# A minibinder against a Coat F domain-containing protein

The site on this Coat F domain-containing protein from Bacillaceae poses a problem of mixed chemistry. Its helices present methionines, leucines and tyrosines among charged side chains, beside a glycine-rich loop. A binder has to cover the greasy surface while leaving polar groups either a partner or access to water. All structures and binding effects described here are predictions, not measurements, and may be mistaken.

Target sequence, possibly one domain of the protein: MMALNNQMKELLDMATLTYLMAKRYEYVDPQKHMYYYQLHFQYVMQLEQQYMMMGGIGSPDQYNQYPIY

Starting binder, 84 residues: SNLDKKEAAREEFKGIIKEYLKDLLEEIKTAKHVKSKKEAKKIIKELEDALKEVDKVDVKDPKKVSKLIHIAIKLGAAVFEVLN

Co-folded model of the target and the binder:
Amino acid sequence: MMALNNQMKELLDMATLTYLMAKRYEYVDPQKHMYYYQLHFQYVMQLEQQYMMMGGIGSPDQYNQYPIY
Amino acid sequence: SNLDKKEAAREEFKGIIKEYLKDLLEEIKTAKHVKSKKEAKKIIKELEDALKEVDKVDVKDPKKVSKLIHIAIKLGAAVFEVLN
Repeated sequence: MMALNNQMKELLDMATLTYLMAKRYEYVDPQKHMYYYQLHFQYVMQLEQQYMMMGGIGSPDQYNQYPIY
Repeated sequence: SNLDKKEAAREEFKGIIKEYLKDLLEEIKTAKHVKSKKEAKKIIKELEDALKEVDKVDVKDPKKVSKLIHIAIKLGAAVFEVLN
């Protein structure tokens, strides 16, 4: 329970930070933009996978896994 | 049962997001310096609204849970930018 709580909060922080970094490099450095966007997506996927695995609802691939912003 | 454990885990997941939103709200409300007082007030309102809505989220609905995750991330980004 404590490890899950810390893991989720870290994932939220990392998803937030990588989102901000991706925005900073948009129109400035396409390689850094894509790098941080891919990391952001991986952290969001991990958050959604934790929820989906807990509930057995199905993989993110069964839903449009790209988030609505 | 395993079903009861899954339901408890889903509620814990939602509760962790709620605590994250509460931590963001506390951070911006107690900040000594913000880049824009107008923007900070807007973000506080959005955080307060999100906290009211979080309790209404049906943890069995993956679209609602995904939306909650993205709201938390966007508000976290907004708080970070207004403080830095």

The binder meets the target mainly through its helices 1 and 3. Each variant is made from the best design so far and compared with it.

## The glycine-rich loop and the far end of binder helix 3

With binder Arg10 to Leu, predicted association with the target improves greatly. In helix 1, the arginine lies against target Tyr51 and Gly55 and hydrogen-bonds to the Gly55 backbone. Leucine gives up that bond but keeps both neighbours and adds target Met54, while binder Pro62 gains contact with target Tyr51. A compact nonpolar side chain probably suits this tyrosine and methionine surface better than a long charged one. The swap is carried forward.

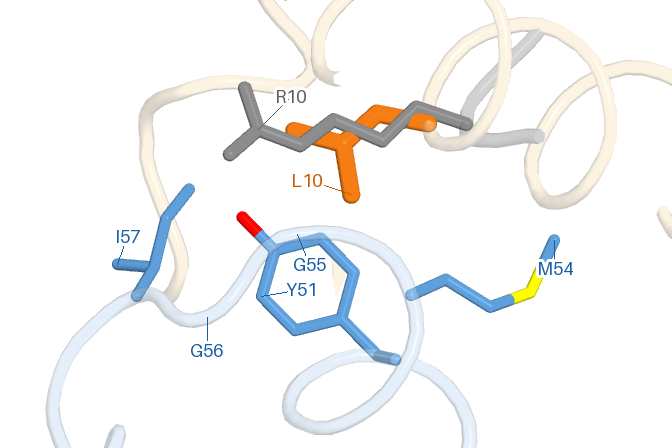
Binder Arg10 to Leu, with the old side chain gray, the new one orange, and target residues including Tyr51, Met54 and Gly55 blue. The close-ups each come from a single predicted structure, whose polar contacts are dashed; the text counts only contacts that most of the models share.

Consider binder Ala77 to Arg, which is predicted to hurt binding. The helix 3 alanine rests against target Tyr19 and Leu20. Arginine keeps these and reaches target Thr16, and binder Ile73 picks up target Leu12. The added contact may not repay the cost of fitting a bulky, charged group where a methyl sat. Ala77 stays.

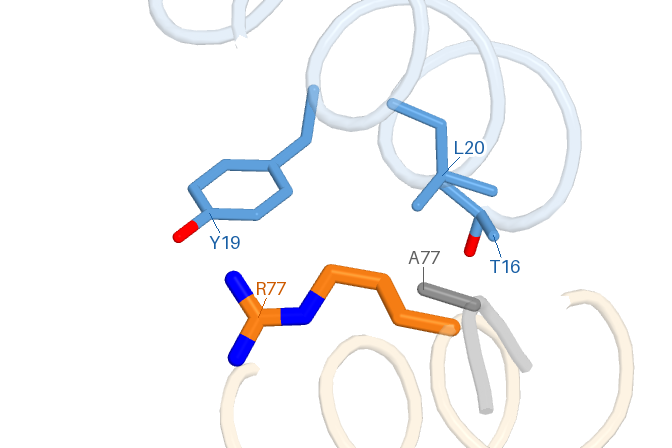
Binder Ala77 to Arg, beside target Thr16, Tyr19 and Leu20.

Judged against the best design so far, binder Ala72 to Phe with Phe80 to Val confers diminished predicted binding. In helix 3, the new Phe72 settles against target Leu12, which alanine only grazes, and Val80 still meets target Leu20. Binder Ile73 and Lys74 gain target Tyr19, but the salt bridge from binder Asp23 to target Lys9 disappears. That loss or the smaller side chain at 80 could matter, though the swaps cannot be judged separately. Neither is kept.

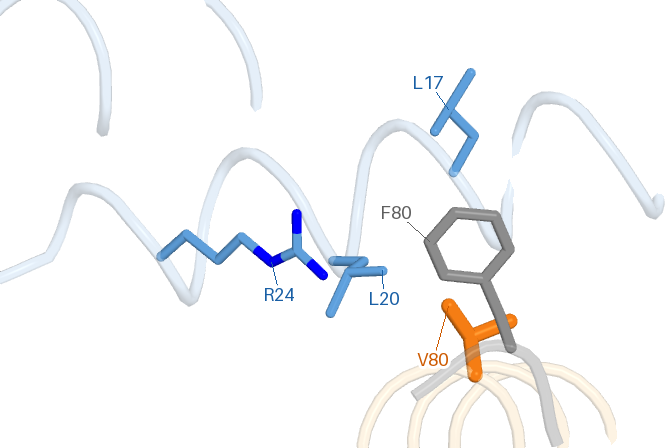
Binder Phe80 to Val, near target Leu17, Leu20 and Arg24.

## Binder helix 1 against target Met8, Tyr51 and Met54

If the binder is given Phe13 to Leu, it is expected to bind far worse. The phenylalanine ring lies among target Met8, Gln50, Tyr51 and Met54, bridging distant parts of the target chain. The leucine variant cannot be placed reliably on the target, so there are no new contacts to interpret. Since leucine is also hydrophobic, the ring's size and flat shape probably matter. The swap is dropped.

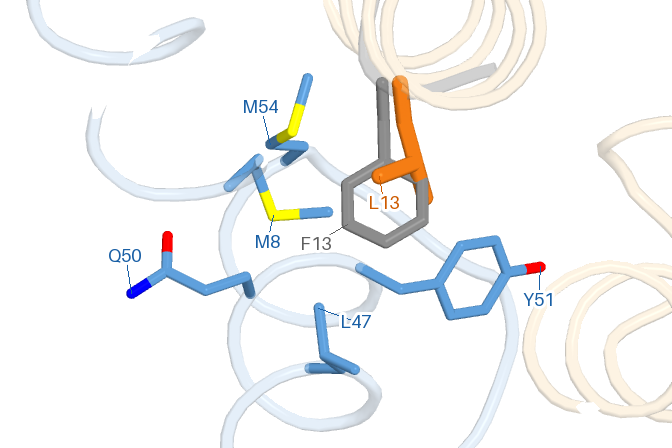
Binder Phe13 to Leu, with target Met8, Leu47, Gln50, Tyr51 and Met54.

With binder Leu10 to Lys, modelled association deteriorates sharply. Lysine retains target Tyr51 and Gly55 but loses Met54, and binder Pro62 parts from target Ile57. Like the original arginine, it brings a charge and misses the methionine, which supports the idea that this patch prefers a nonpolar partner. Leu10 stays.

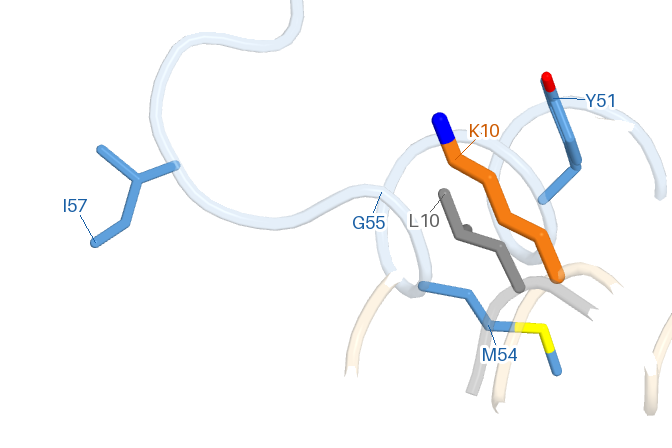
Binder Leu10 to Lys, with target Tyr51, Met54, Gly55 and Ile57.

Take binder Phe13 to Tyr together with Tyr20 to His. The pair is predicted to help binding. Tyr13 keeps the ring's contacts with target Met8, Gln50, Tyr51 and Met54 and adds a hydrogen bond to the backbone of target Leu47. Further along helix 1, His20 retains target Leu12 but gives up the old tyrosine's contacts with target Lys9 and Asp13, including a hydrogen bond to the latter. Binder Glu12 also gains target Leu4. The new hydroxyl at 13 plausibly anchors an already well-seated ring, but neither swap is tested alone. Both are carried forward.

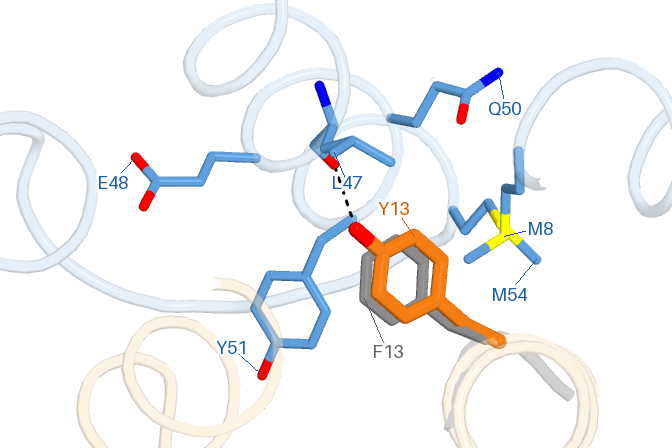
Binder Phe13 to Tyr, among target residues including Met8, Leu47, Tyr51 and Met54.

## Around target Glu48, Leu4 and Tyr51

Against the best design so far, binder Ile69 to Arg confers weaker computed binding. The helix 3 isoleucine touches target Leu47; arginine keeps that contact and forms a salt bridge with target Glu48. However, binder Ser66 loses its hydrogen bond to the same glutamate. Further away, binder Glu19 and Phe80 gain contacts while binder Glu12 and Ala77 each give up ground. The salt bridge may merely replace an existing polar interaction while putting charge beside a leucine. Ile69 stays.

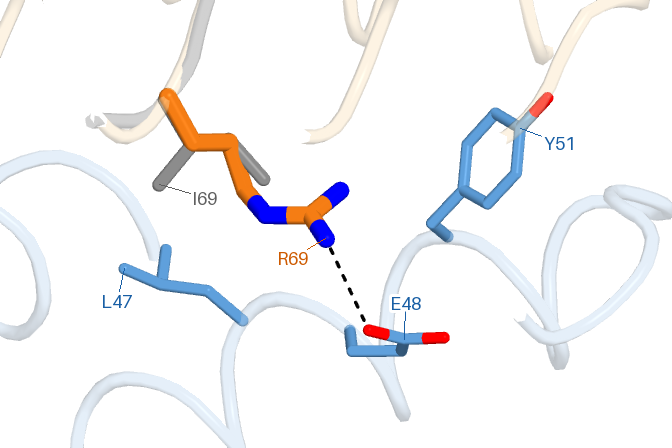
Binder Ile69 to Arg, beside target Leu47, Glu48 and Tyr51.

Given Glu12 to Gln and Lys74 to His, the binder is expected to bind about as well as before. In helix 1, glutamine only brushes target Leu4, where glutamate makes fuller contact. In helix 3, histidine rests against target Tyr19, which lysine scarcely reaches. These changes may each be minor, or they may cancel. Neither is carried forward.

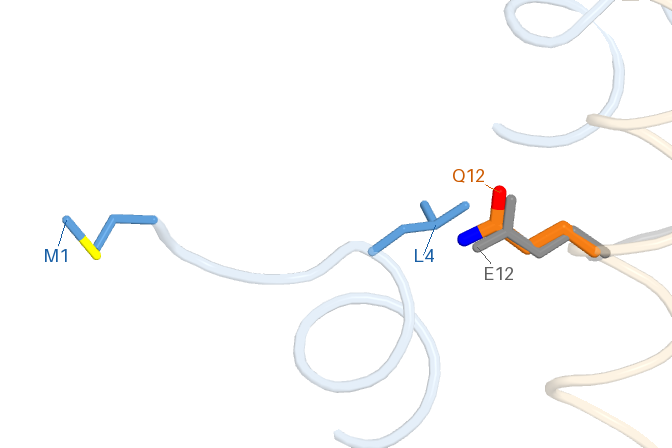
Binder Glu12 to Gln, near target Met1 and Leu4.

With binder Leu10 to Gln, predicted association weakens. Glutamine stays against target Tyr51 and Gly55 and hydrogen-bonds to the tyrosine, but lacks leucine's contacts with target Met54 and Gly56. Because glutamine is neutral, charge alone cannot explain the preference here. Arginine, lysine and glutamine all have polar ends and all miss Met54, so nonpolar coverage looks more valuable than a hydrogen bond. Leucine is retained.

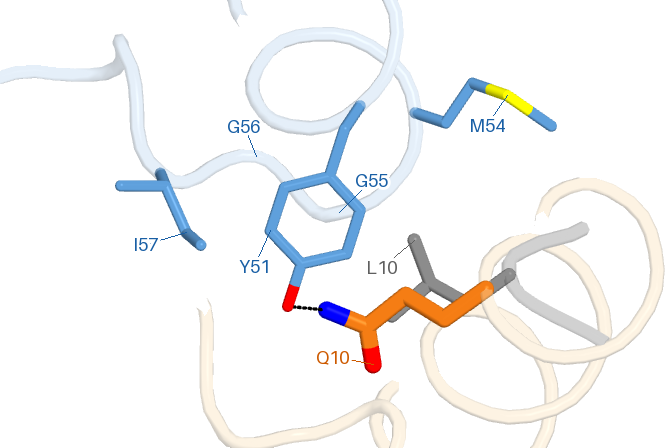
Binder Leu10 to Gln, with target Tyr51, Met54, Gly55, Gly56 and Ile57.

## The target surface from Leu4 to Leu20

Now consider binder Gly76 to Leu, which is predicted to hurt binding severely. The helix 3 glycine lies just within reach of target Thr16. Leucine finds no consistent partner, the binder shifts on the target, and binder Lys6 and Glu12 lose target Gly55 and Leu4, respectively. Glycine's lack of a side chain may be what lets this helix approach closely, so sparse contact need not mean spare room. Gly76 stays.

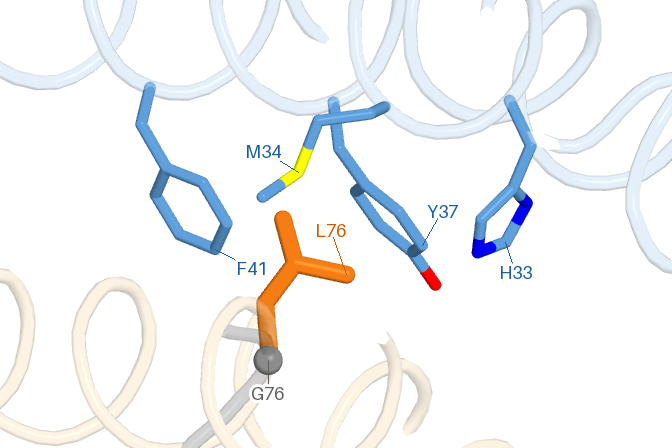
Binder Gly76 to Leu, with the old binder laid onto the new pose and target His33, Met34, Tyr37 and Phe41 drawn.

Compared with the best design so far, binder Tyr13 to Val confers much poorer predicted binding. Valine still touches target Met8 and Met54, but loses Gln50, Tyr51 and the hydrogen bond to the Leu47 backbone. Binder Ile17 also separates from target Met8. Valine seems too short to span this site, and its branching is less favorable in a helix. Together with the leucine variant, this argues for an aromatic ring, and Tyr13 is retained.

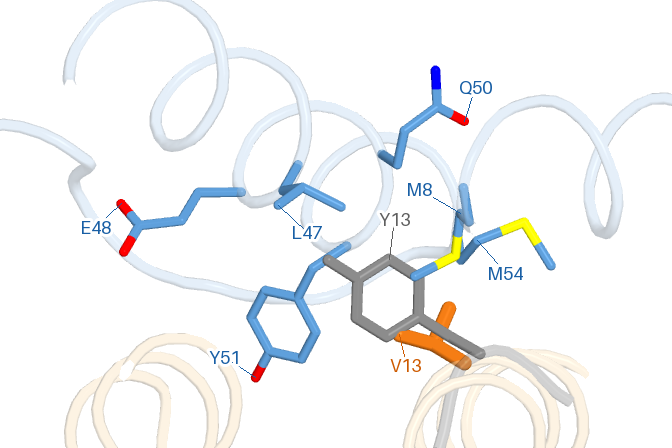
Binder Tyr13 to Val, among target residues including Met8, Leu47, Gln50, Tyr51 and Met54.

If the binder receives Ile16 to Val and Ile69 to Arg, it is expected to bind worse. In helix 1, the shorter valine keeps target Asn5 and Met8 but no longer reaches Leu4. Arg69 lies against target Leu47 and Glu48, this time forming its salt bridge with target Asp61. Binder Ser66 switches its hydrogen bond from target Glu48 to Asp61, and binder Glu81 switches its salt bridge from target Lys23 to Arg24. Arg69 is unfavorable alone and may account for the decline, leaving valine's effect uncertain. Both swaps are dropped.

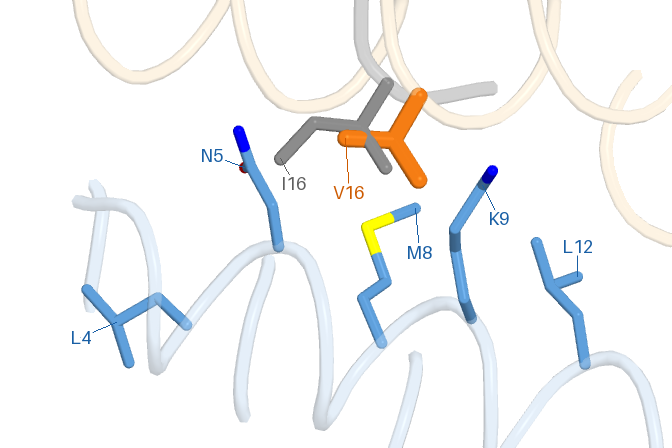
Binder Ile16 to Val, with target Leu4, Asn5, Met8, Lys9 and Leu12.

With binder His20 to Trp, modelled association seems to hold. Histidine contacts target Leu12, whereas tryptophan also covers target Lys9 and Thr16 and hydrogen-bonds to Asp13. Binder Ile16 gains target Lys9, but binder Glu12 loses target Leu4 and binder Glu81 loses its salt bridge to target Lys23. The larger ring is evidently accommodated, with its gains perhaps offset elsewhere. His20 stays.

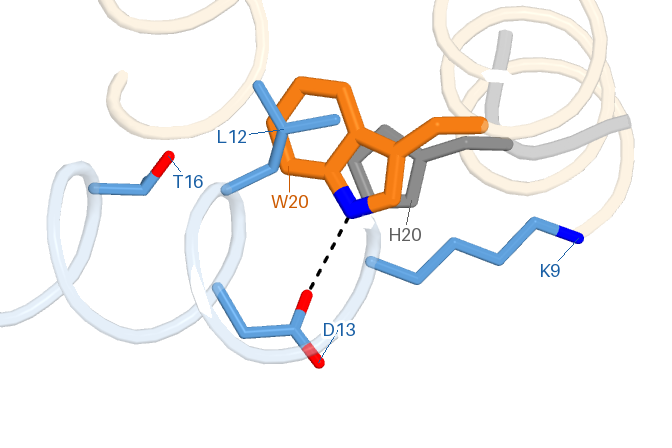
Binder His20 to Trp, beside target Lys9, Leu12, Asp13 and Thr16.

Turn to binder Ser66 to Val with Ala77 to Trp. This pair is predicted to hurt binding greatly. Early in helix 3, valine remains against target Glu48 but cannot supply serine's hydrogen bond. Tryptophan meets the same target residues as alanine, Tyr19 and Leu20, despite its bulk. Binder Leu10, Ile17 and Ile73 lose target Gly56, Met8 and His40, respectively. An unsatisfied carboxylate, crowding at 77, or both could be loosening the fit. Neither swap is kept.

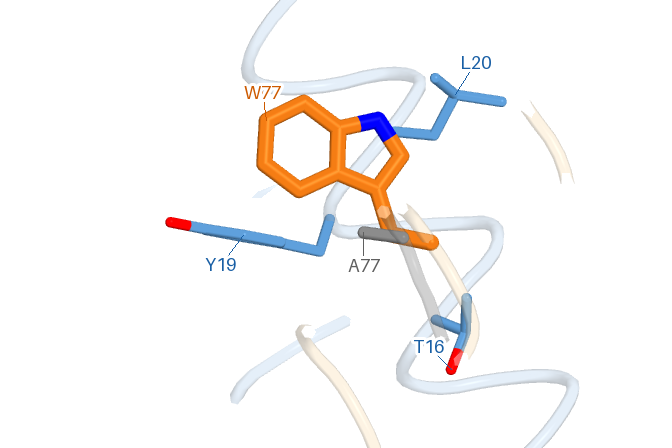
Binder Ala77 to Trp, beside target Thr16, Tyr19 and Leu20.

Judged against the best design so far, binder His20 to Ile with Phe80 to Ile confers far weaker predicted binding. The binder sits differently: position 20 leaves target Leu12 for Leu17, Met21 and Tyr36, while Ile80 keeps target Leu20 and adds Arg24. Binder Lys6 and Leu10 lose their hold on the target's glycine-rich loop. Both swaps replace a flat ring with a branched side chain, but the contacts do not reveal which drives the move. The variant is set aside.

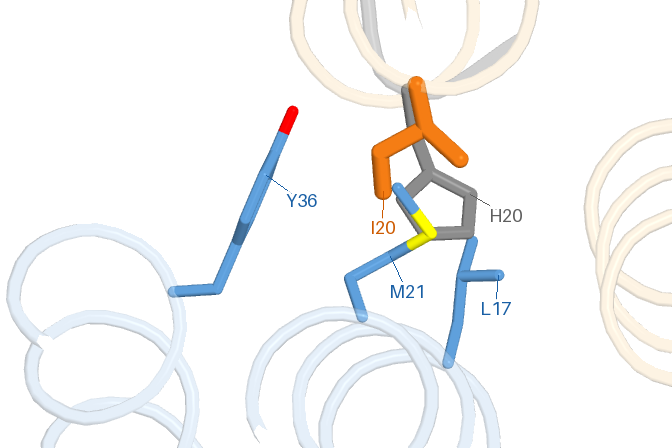
Binder His20 to Ile, with the old binder laid onto the new pose and target Leu17, Met21 and Tyr36 drawn.

## Around target Met54, Tyr63 and His40

Given Ala9 to Gly, the binder is expected to bind much as it did. The helix 1 alanine rests on target Met54, which glycine hardly reaches. Binder Tyr13 also loses that methionine, while binder Ile73 gains target Tyr19. The methyl group appears dispensable, suggesting that not every contact with Met54 matters equally. With no clear gain, Ala9 stays.

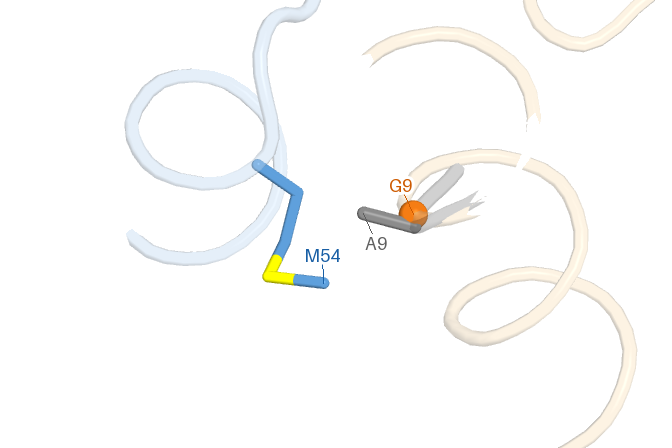
Binder Ala9 to Gly, next to target Met54.

With binder Pro62 to Asp and Ile73 to Gln, predicted association deteriorates greatly. Beforehand, Pro62 at the start of helix 3 touches target Tyr63, and Ile73 nestles among target Ala15, Thr16 and His40. The variant yields no trustworthy arrangement of the complex. Replacing nonpolar side chains with polar ones plausibly undermines the seating of helix 3, though either swap could be responsible. Neither is carried forward.

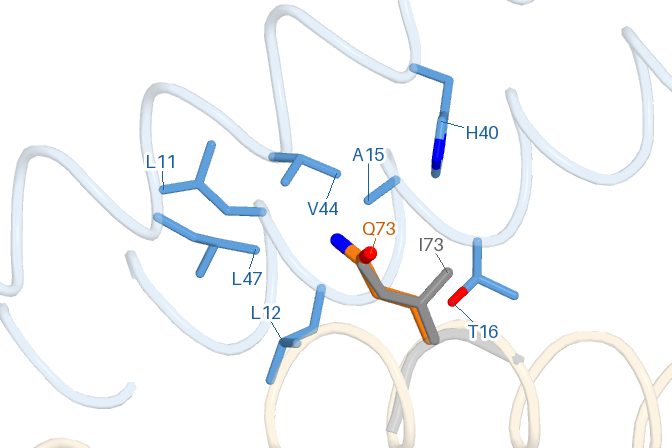
Binder Ile73 to Gln, with the variant laid onto the earlier design's pose and target residues including Ala15, Thr16 and His40 drawn.

## The whole interface

The best design overall carries Arg10 to Leu, Phe13 to Tyr and Tyr20 to His. It is predicted to bind far better than the starting binder, and its interface is modelled with confidence.

Final sequence: SNLDKKEAALEEYKGIIKEHLKDLLEEIKTAKHVKSKKEAKKIIKELEDALKEVDKVDVKDPKKVSKLIHIAIKLGAAVFEVLN

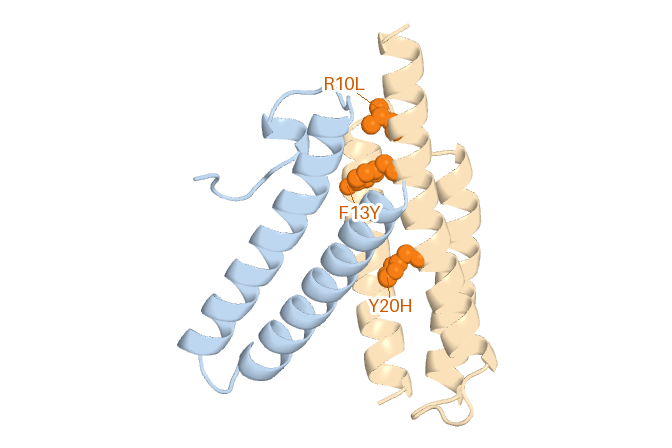
The whole final complex, with the target pale blue, the binder pale orange, and the side chains that differ from the start as orange spheres.

On binder helix 1, the predictions favor nonpolar leucine at 10, against target Tyr51, Met54 and the adjoining loop, and an aromatic ring at 13, between target Met8 and Tyr51. Tyrosine there also reaches the backbone of target Leu47, although its advantage is seen only alongside binder His20. Position 20 accepts histidine or tryptophan about equally, and position 9 accepts alanine or glycine.

On binder helix 3, they favor isoleucine at 69 and small residues at 76 and 77. Binder Pro62, Ile73 and Phe80 are worth keeping as nonpolar contacts, as is Ser66 as a hydrogen-bond partner for target Glu48, though that evidence comes from paired swaps.

The predictions argue against polar or charged side chains at binder position 10, aliphatic replacements at 13, arginine at 69, and bulk at 76 or 77. They favor preserving the close nonpolar fit of both helices, and adding hydrogen bonds only where that fit survives.